# Fitting a minibinder to an ArnR1-like winged helix protein

How does a small protein cover a greasy surface that is bordered by charges? This site mixes leucines and aromatic rings with arginines, lysines and acidic side chains, so a binder must bury hydrocarbon without stranding a charge away from water. The target is the ArnR1-like winged helix-turn-helix domain-containing protein of Sulfodiicoccus acidiphilus, and the binder has 85 residues and three helices.

Target sequence: MRMLNKRELAIYLELRRKFGYLPFNIGDALSHMRPYFSPKVVLSVLRYLIKSGLVSEIDNFTFKLNDLEDYLFIDVVYPYLLRKASLRRRSQR

Starting binder: SEEERRLIKELVKLLDEFLEADDDDEDKVIMILIKISRTLVKILQVKGPKNMKRIERYVRDLRSVLKYFYSKEEVKEIIRWVESQ

The predicted pose of the binder on its target:
Amino acid sequence: MRMLNKRELAIYLELRRKFGYLPFNIGDALSHMRPYFSPKVVLSVLRYLIKSGLVSEIDNFTFKLNDLEDYLFIDVVYPYLLRKASLRRRSQR
Amino acid sequence: SEEERRLIKELVKLLDEFLEADDDDEDKVIMILIKISRTLVKILQVKGPKNMKRIERYVRDLRSVLKYFYSKEEVKEIIRWVESQ
């Protein structure tokens, strides 16, 4: 799982600021984000947030955010450190 | 809460540092990731005691990987710092 880029993180955090962890409608999300991002951009980012586990799809039009902590530790920090540890072991023989 | 907001701001700063860091500068990248881990632990602590199992999991996994970079005593000190308020 790749690390979120700055745009994806900004969209996640703005949705979190507006909706918290409560269910929200896609229309409300697109309307809220409109001054900053087009609907196409927001929908594309939402698809990745669902894939990464940061957003749950309740139904075709309703979503909720999941917290960021497990994604960051389990899918970013720990795998990165494991890769570096593996490279060190090879170079040390 | 105000403390949680402060910690999220710190987390964003550390994530920006991670994204900009040179992957080949291992000491710097590892240090940033340890700081991120500590910030994540602090966020879970502030969110409440029901997250203690998640904290224990993070600490266990972090300890297991840090031994490839640091001595046993260094790992103990790093983990103590990660768990500290």
């Amino acid at each position: 799982m790749r690390m979120l880029n700055k745009r994806e993180l900004a969209i996640y955090l703005e949705l979190r600021r507006k909706f918290g962890y409560l269910p929200f409608n896609i229309g409300d999300a697109l309307s809220h984000m409109r001054p900053y991002f087009s609907p196409k951009v927001v929908l594309s980012v939402l698809r990745y947030l669902i894939k990464s586990g940061l957003v749950s799809e309740i139904d075709n039009f309703t979503f909720k955010l999941n917290d960021l902590e497990d994604y960051l530790f389990i899918d970013v920090v720990y795998p990165y450190l494991l890769r570096k540890a593996s490279l060190r072991r090879r170079s040390q023989r | 809460s105000e403390e949680e907001r402060r910690l999220i701001k710190e987390l964003v700063k550390l994530l920006d540092e991670f994204l900009e860091a040179d992957d080949d500068d291992e000491d710097k990248v590892i240090m940033i990731l340890i700081k991120i881990s500590r910030t994540l632990v602090k966020i879970l602590q502030v969110k409440g005691p029901k997250n203690m199992k998640r904290i224990e999991r993070y600490v266990r996994d972090l300890r297991s990987v840090l031994k490839y970079f640091y001595s046993k005593e260094e790992v103990k000190e790093i983990i103590r710092w990660v768990e500290s308020q």

Every structure and binding outcome here comes from computation, and none has been measured. Each round modifies the running best, initially the starting binder. Target residues are labelled as such; all others belong to the binder.

## Round 1

In helix 3, leucine 62 goes to glutamate and serine 64 to isoleucine. Leu62 rests on target Phe73, while Ser64 grazes target Tyr78. True or false: these substitutions change binding very little.

Prediction: False; binding deteriorates sharply, and no reliable bound arrangement emerges. Burying a charge beside an aromatic ring is a plausible cause, though neither substitution is tested alone.

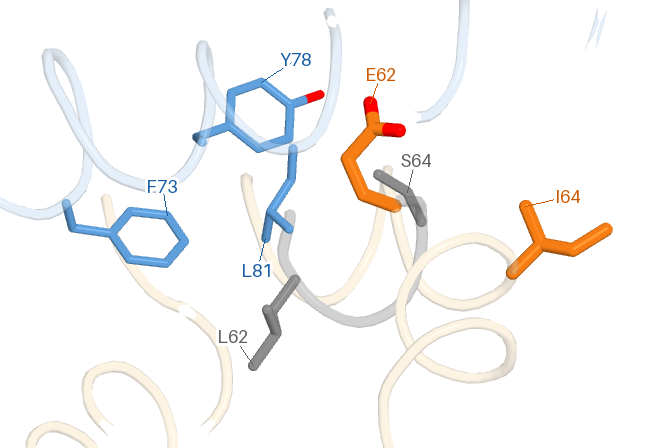
Leucine 62 to glutamate and serine 64 to isoleucine, overlaid on the earlier pose, with old side chains gray, new ones orange, and target Phe73, Tyr78 and Leu81 blue. Dashes in these pictures mark polar contacts in a single prediction; the discussion ignores those that don't recur across predictions.

## Round 2

Glu26, in helix 2, lies against target Lys84 and forms a salt bridge with target Arg88. Is glutamate 26 to leucine an improvement over the running best?

Prediction: No, it is on par. Leu26 still touches target Lys84 but cannot form the bridge, and Asp23 loses some polar contacts. These interactions appear dispensable here.

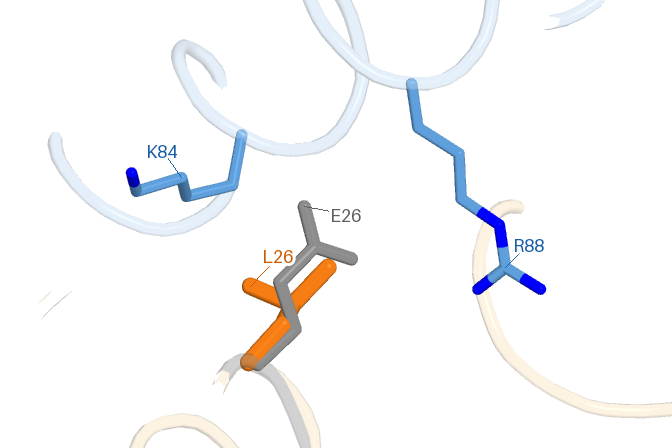
Glutamate 26 to leucine, with target Lys84 and Arg88.

## Round 3

Val65, in helix 3, nestles among target Tyr78, Leu81 and Leu82. Should valine 65 to proline be considered a gain-of-binding substitution?

Prediction: No, it loses binding heavily, leaving no dependable pose. Proline lacks the backbone hydrogen that helical bonding needs, and probably distorts the helix at this hydrophobic patch.

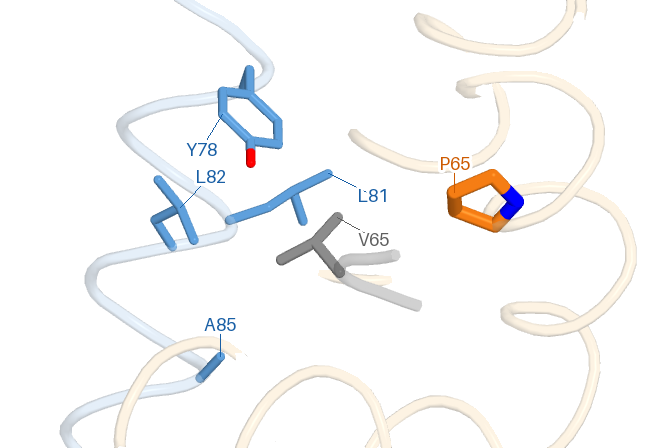
Valine 65 to proline, overlaid on the earlier pose, with target Tyr78, Leu81 and Leu82.

## Round 4

Phenylalanine 18 goes to tyrosine in helix 1, and serine 37 to threonine in helix 2. Phe18 meets target Tyr80; Ser37 brushes target Phe73 and Val77. Does binding go down?

Prediction: No, it stays level. Tyr18 contacts target Met3 instead, and Thr37 settles against target Phe73. Both changes are conservative, which may explain the tolerance.

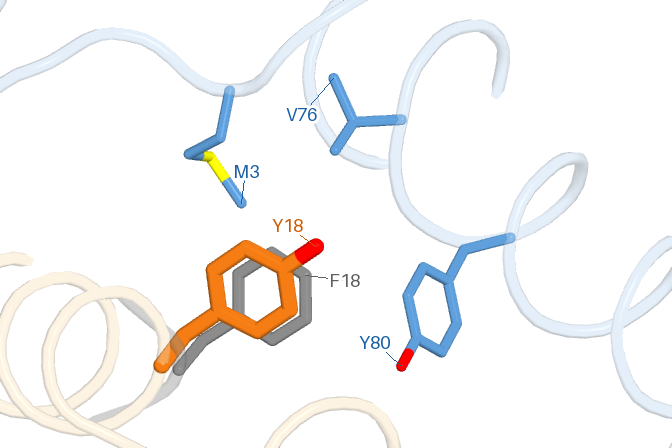
Phenylalanine 18 to tyrosine, with target Met3, Val76 and Tyr80.

## Round 5

Valine 12 goes to glutamate and valine 65 to tyrosine. Val12, in helix 1, just reaches target Leu13; Val65 contacts target Tyr78, Leu81 and Leu82. True or false: binding hardly changes.

Prediction: False; it deteriorates greatly, and the binder cannot be placed with confidence. Tyrosine may be too bulky for valine's niche, but the new charge could also contribute.

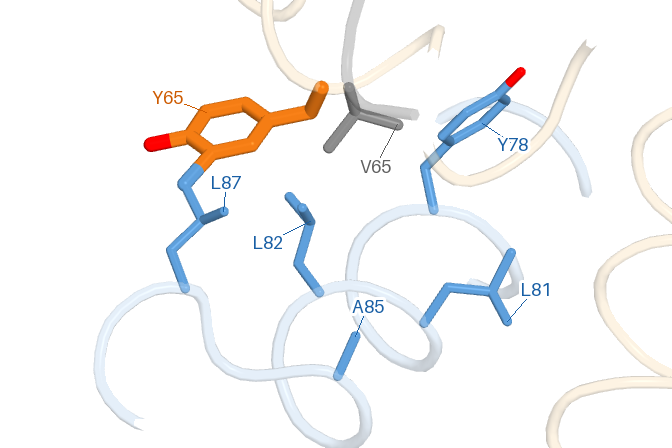
Valine 65 to tyrosine, with target Tyr78, Leu81 and Leu82.

## Round 6

Isoleucine 36 goes to valine in helix 2, and aspartate 61 to asparagine in helix 3. Ile36 skims target Val77; Asp61 lies against target Phe73 and Tyr78. Is this an improvement?

Prediction: No, it is on par. Val36 rests on target Val77, and Asn61 keeps both aromatic neighbours, suggesting that this contact needs no charge.

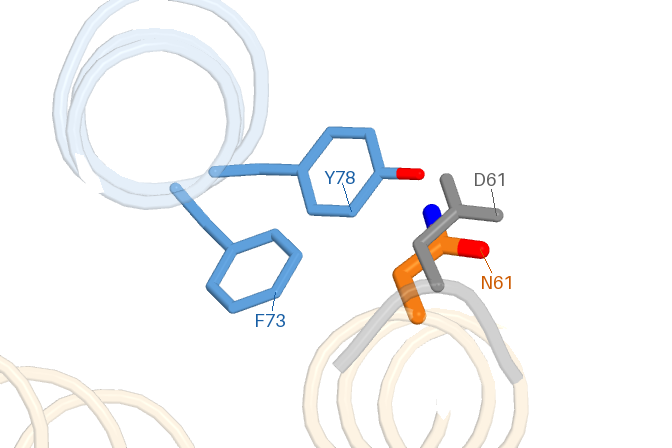
Aspartate 61 to asparagine, with target Phe73 and Tyr78.

## Round 7

Lys47, in helix 2, forms salt bridges with target Asp67 and Glu69 but sits near the positive target Arg16. Does lysine 47 to methionine count as a gain in binding?

Prediction: No, the effect is neutral. Met47 makes no lasting target contact, and Glu4 loses its bridge to target Arg16. Lost attraction and relieved repulsion may cancel.

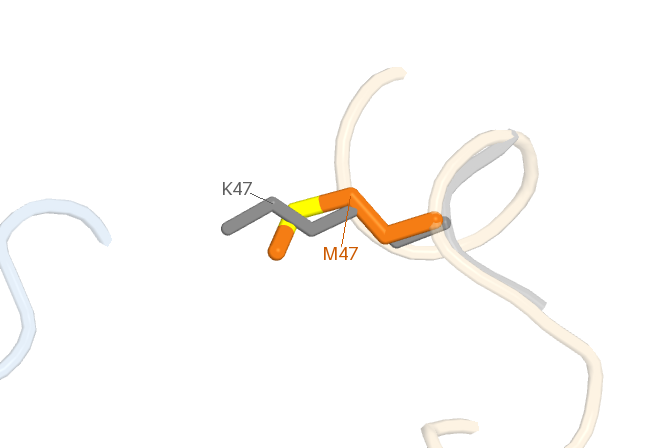
Lysine 47 to methionine, with the old binder overlaid on the new pose and no target residue near enough to draw.

## Round 8

Isoleucine 8 goes to glutamine in helix 1, and phenylalanine 69 to glutamine in helix 3. Ile8 touches target Leu13; Phe69 covers target Lys84, Ala85 and Arg88. Does binding fall?

Prediction: Yes, steeply. Both glutamines make only glancing contacts, and Asp23 loses its bridges to target Arg83 and Lys84. Reduced hydrophobic packing is a likely cause, at either position or both.

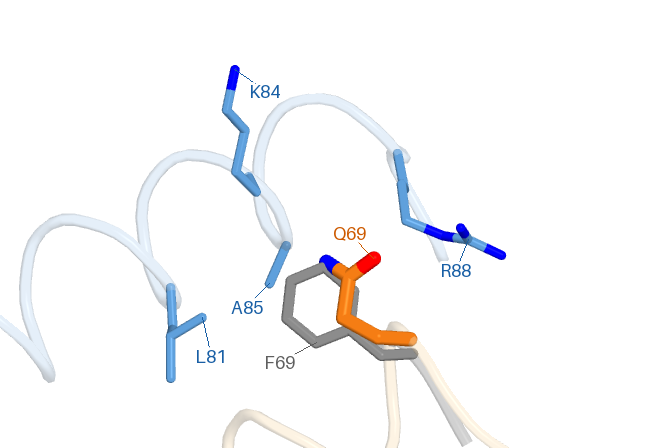
Phenylalanine 69 to glutamine, with target Leu81, Lys84, Ala85 and Arg88.

## Round 9

Phenylalanine 18 goes to valine and leucine 40 to tyrosine. Phe18 meets target Tyr80; Leu40, in helix 2, fits against target Glu69, Leu72 and Phe73. True or false: binding changes very little.

Prediction: False; it deteriorates severely, with no trustworthy pose. Tyr40 may crowd a snug site, while the smaller Val18 may leave a gap.

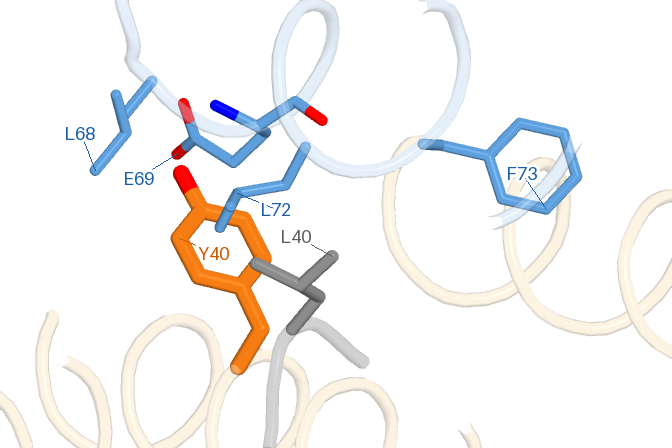
Leucine 40 to tyrosine, with target Leu68, Glu69, Leu72 and Phe73.

## Round 10

Tyr58, in helix 3, leans on target Phe73 and hydrogen-bonds to target Asp70 and to the backbone of target Glu69 and Asp70. Is tyrosine 58 to tryptophan an improvement?

Prediction: No, it is on par. Trp58 lies against all three residues without those hydrogen bonds. Its broader ring may compensate for them.

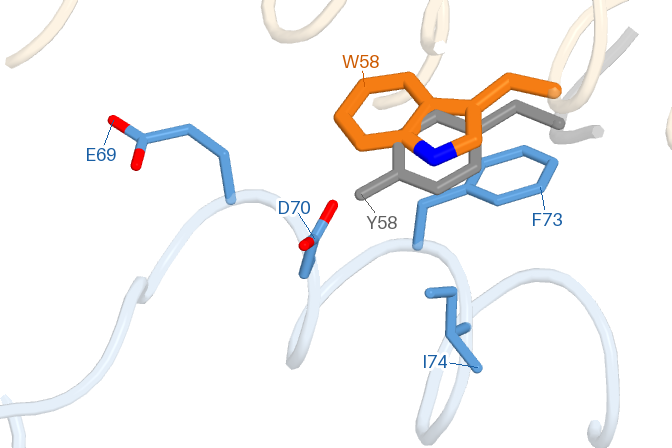
Tyrosine 58 to tryptophan, with target Glu69, Asp70, Phe73 and Ile74.

## Round 11

The running best is still the starting binder, whose Ile8 touches target Leu13. Should isoleucine 8 to glutamate be considered a gain-of-binding substitution?

Prediction: Yes, it gains binding and becomes the running best. Glu8 keeps the contact with target Leu13 and replaces Glu4 as the salt-bridge partner of target Arg16. Glutamate probably suits this border because its carbon stem can pack while its tip pairs with a charge.

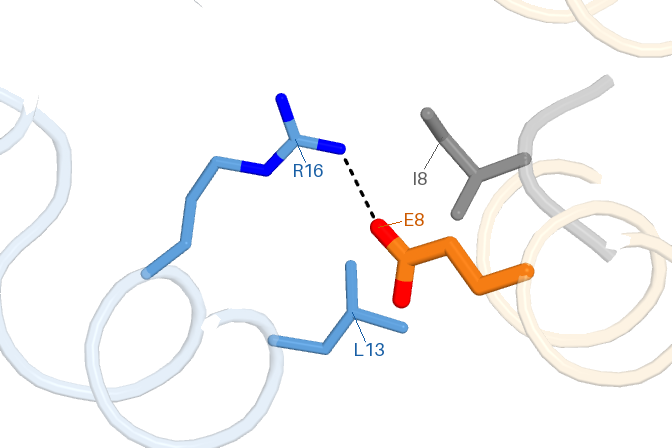
Isoleucine 8 to glutamate, with target Leu13 and Arg16.

## Round 12

Serine 37 goes to threonine and tyrosine 68 to aspartate. Ser37 now touches target Phe73. Tyr68, in helix 3, contacts target Ala85 and Arg89, with a backbone hydrogen bond to target Arg88. Does binding go down?

Prediction: No, it goes up, and both substitutions are carried forward. Thr37 stays on target Phe73, while Asp68 keeps target Ala85 and forms a salt bridge with target Arg89. That bridge is the likelier explanation, since Thr37 brings no evident gain in round 4, but neither change is isolated.

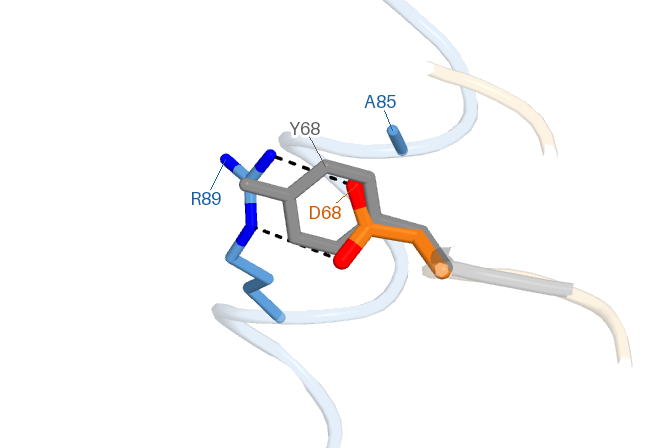
Tyrosine 68 to aspartate, with target Ala85 and Arg89.

## Round 13

In helix 1, glutamate 8 goes to isoleucine and leucine 19 to glutamine. Glu8 engages target Leu13 and Arg16; Leu19 touches target Met3 and Asn5. True or false: binding stays much the same.

Prediction: False; it deteriorates. Gln19 keeps target Met3 and hydrogen-bonds to the backbone of target Leu4, but Ile8 only grazes the target. Losing the Glu8 bridge probably matters most, even though Glu4 pairs with target Arg16 again.

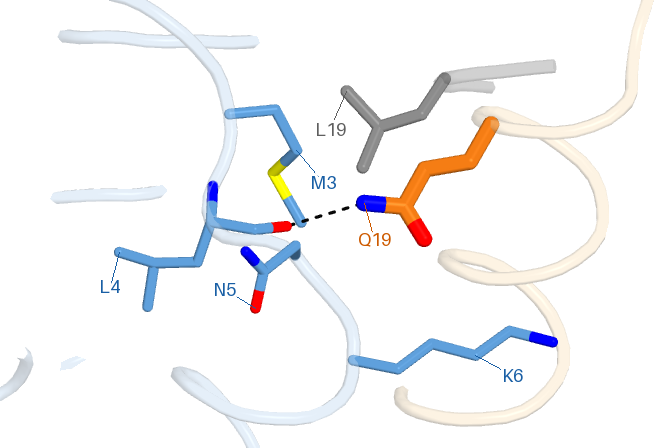
Leucine 19 to glutamine, with target Met3, Leu4, Asn5 and Lys6.

## Round 14

Glutamate 26 goes to aspartate and tyrosine 58 to alanine. Glu26 pairs with target Arg88; Tyr58 hydrogen-bonds to target Glu69 and Asp70 and leans on target Phe73. Is this an improvement?

Prediction: No, it is a large step backward. The binder adopts a different pose, with Asp26 against target Arg88 and Ala58 against target Tyr78. Removing the ring may take away an anchor that tryptophan preserves, though the shorter acid could contribute.

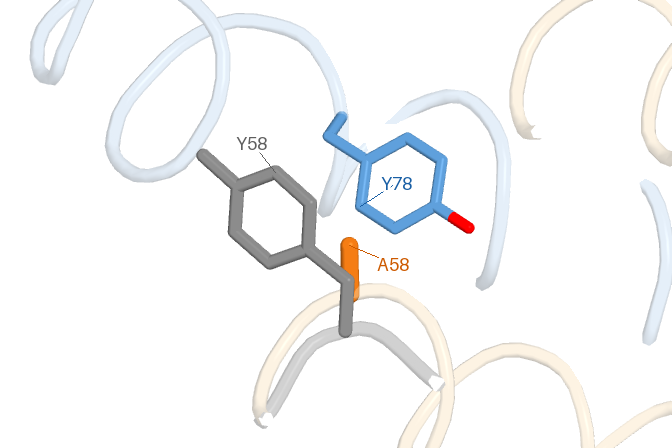
Tyrosine 58 to alanine, with target Tyr78 and the old binder overlaid on the new pose.

## Round 15

In helix 1, leucine 15 goes to valine and leucine 19 to asparagine. Leu15 contacts target Leu4 and Leu9; Leu19 contacts target Met3 and Asn5. Is this a gain-of-binding variant?

Prediction: Yes, it gains binding, and both substitutions join the running best. Val15 meets target Met3 and Leu9. Asn19 touches target Met3 and hydrogen-bonds to the backbone of target Leu4. Smaller side chains may fit this target loop better. Gln19 makes the same bond in round 13, so that bond alone guarantees no gain.

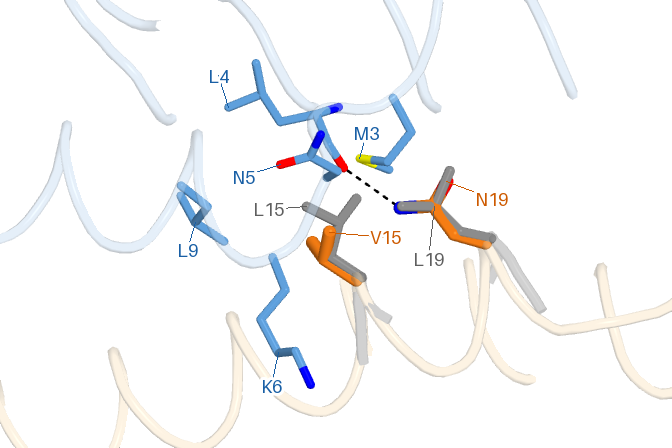
Leucine 15 to valine and leucine 19 to asparagine, with target Met3, Leu4, Asn5 and Leu9.

## Round 16

Glutamate 8 goes to arginine and arginine 57 to isoleucine. Glu8 touches target Leu13 and pairs with target Arg16; Arg57, in helix 3, rests on target Ile74. Does binding drop?

Prediction: Yes, it drops. Arg8 puts a positive charge near target Arg16, and Ile57 finds no stable partner. Repulsion fits the other results at position 8, although lost packing at 57 may add to it.

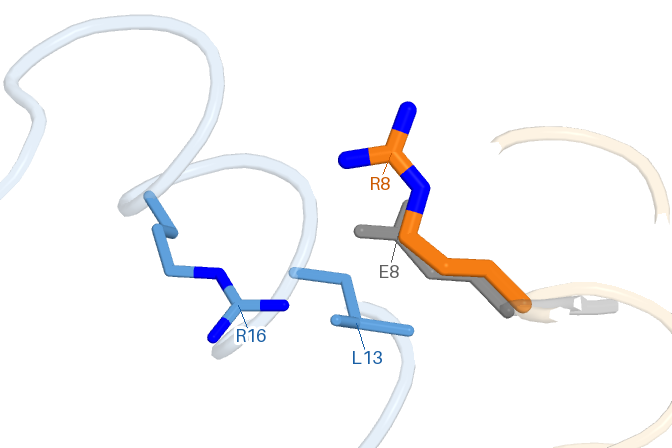
Glutamate 8 to arginine, with target Leu13 and Arg16.

## Round 17

Glutamate 26 goes to lysine and leucine 62 to asparagine. Glu26 pairs with target Arg88; Leu62 now only brushes target Phe73 and Leu81. True or false: binding changes very little.

Prediction: False; it deteriorates greatly. Lys26 has no consistent target contact, Asn62 meets target Tyr78, and Asp68 leaves target Ala85. Reversing a charge may cost more than removing it, and a polar residue at 62 may disturb hydrophobic packing, as suspected in round 1.

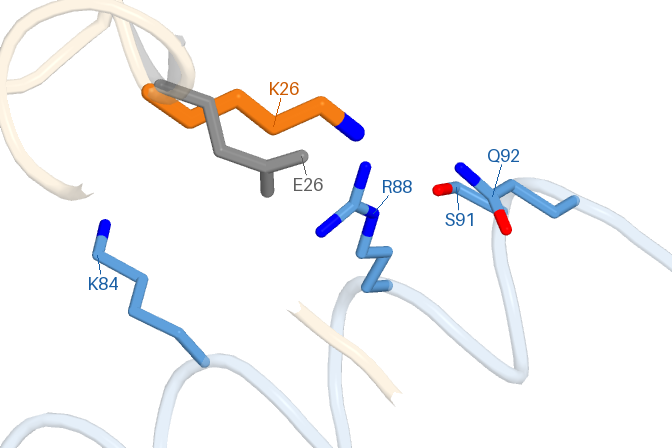
Glutamate 26 to lysine, with target Lys84, Arg88, Ser91 and Gln92.

## Round 18

Phenylalanine 18 goes to leucine and leucine 33 to tyrosine. Phe18 touches target Met3 and Tyr80; Leu33, in helix 2, contacts target Val77, Tyr80 and Leu81. Is this an improvement?

Prediction: No, it is on par, and the running best stands. Leu18 keeps target Met3, and Tyr33 keeps target Val77 and Tyr80. Asp23 loses its bonds to target Tyr80 and Lys84, perhaps offset by a bridge from Asp27 to target Arg88.

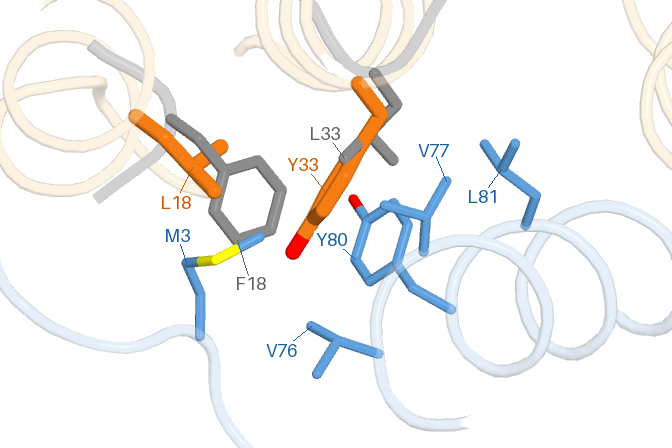
Leucine 33 to tyrosine and phenylalanine 18 to leucine, with target Met3, Val77, Tyr80 and Leu81.

## What this target wants from a binder

The overall best comes from round 15 and is predicted to bind far better than the start. It carries isoleucine 8 to glutamate, leucine 15 to valine, leucine 19 to asparagine, serine 37 to threonine and tyrosine 68 to aspartate.

Final binder: SEEERRLEKELVKLVDEFNEADDDDEDKVIMILIKITRTLVKILQVKGPKNMKRIERYVRDLRSVLKDFYSKEEVKEIIRWVESQ

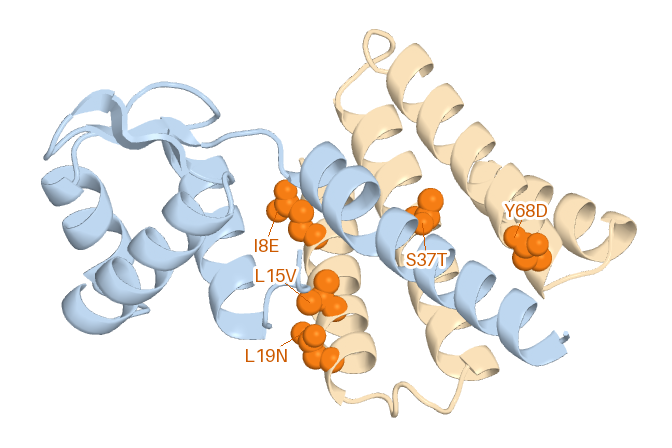
The final complex, with the target pale blue, the binder pale orange and side chains that differ from the start as orange spheres.

The predictions favor a hydrophobic centre, where Leu33, Leu40 and Val65 cover the target's helical surface from Leu72 to Leu82. They favor keeping aliphatic side chains at 40, 62 and 65, a large aromatic ring at 58 and phenylalanine at 69, although much of this evidence comes from paired substitutions.

At the edges, they favor acids facing arginines: most clearly Glu8 opposite target Arg16, and probably Asp68 opposite target Arg89. Beside target Met3 and Leu4, they favor compact Val15 together with hydrogen-bonding Asn19. Positions 18, 33, 47 and 61 appear to tolerate some change.

The predictions argue against proline at 65 and, less certainly, against bulky rings at 40 or 65, polar residues at 62 or 69, alanine at 58, and positive charges at 8 or 26.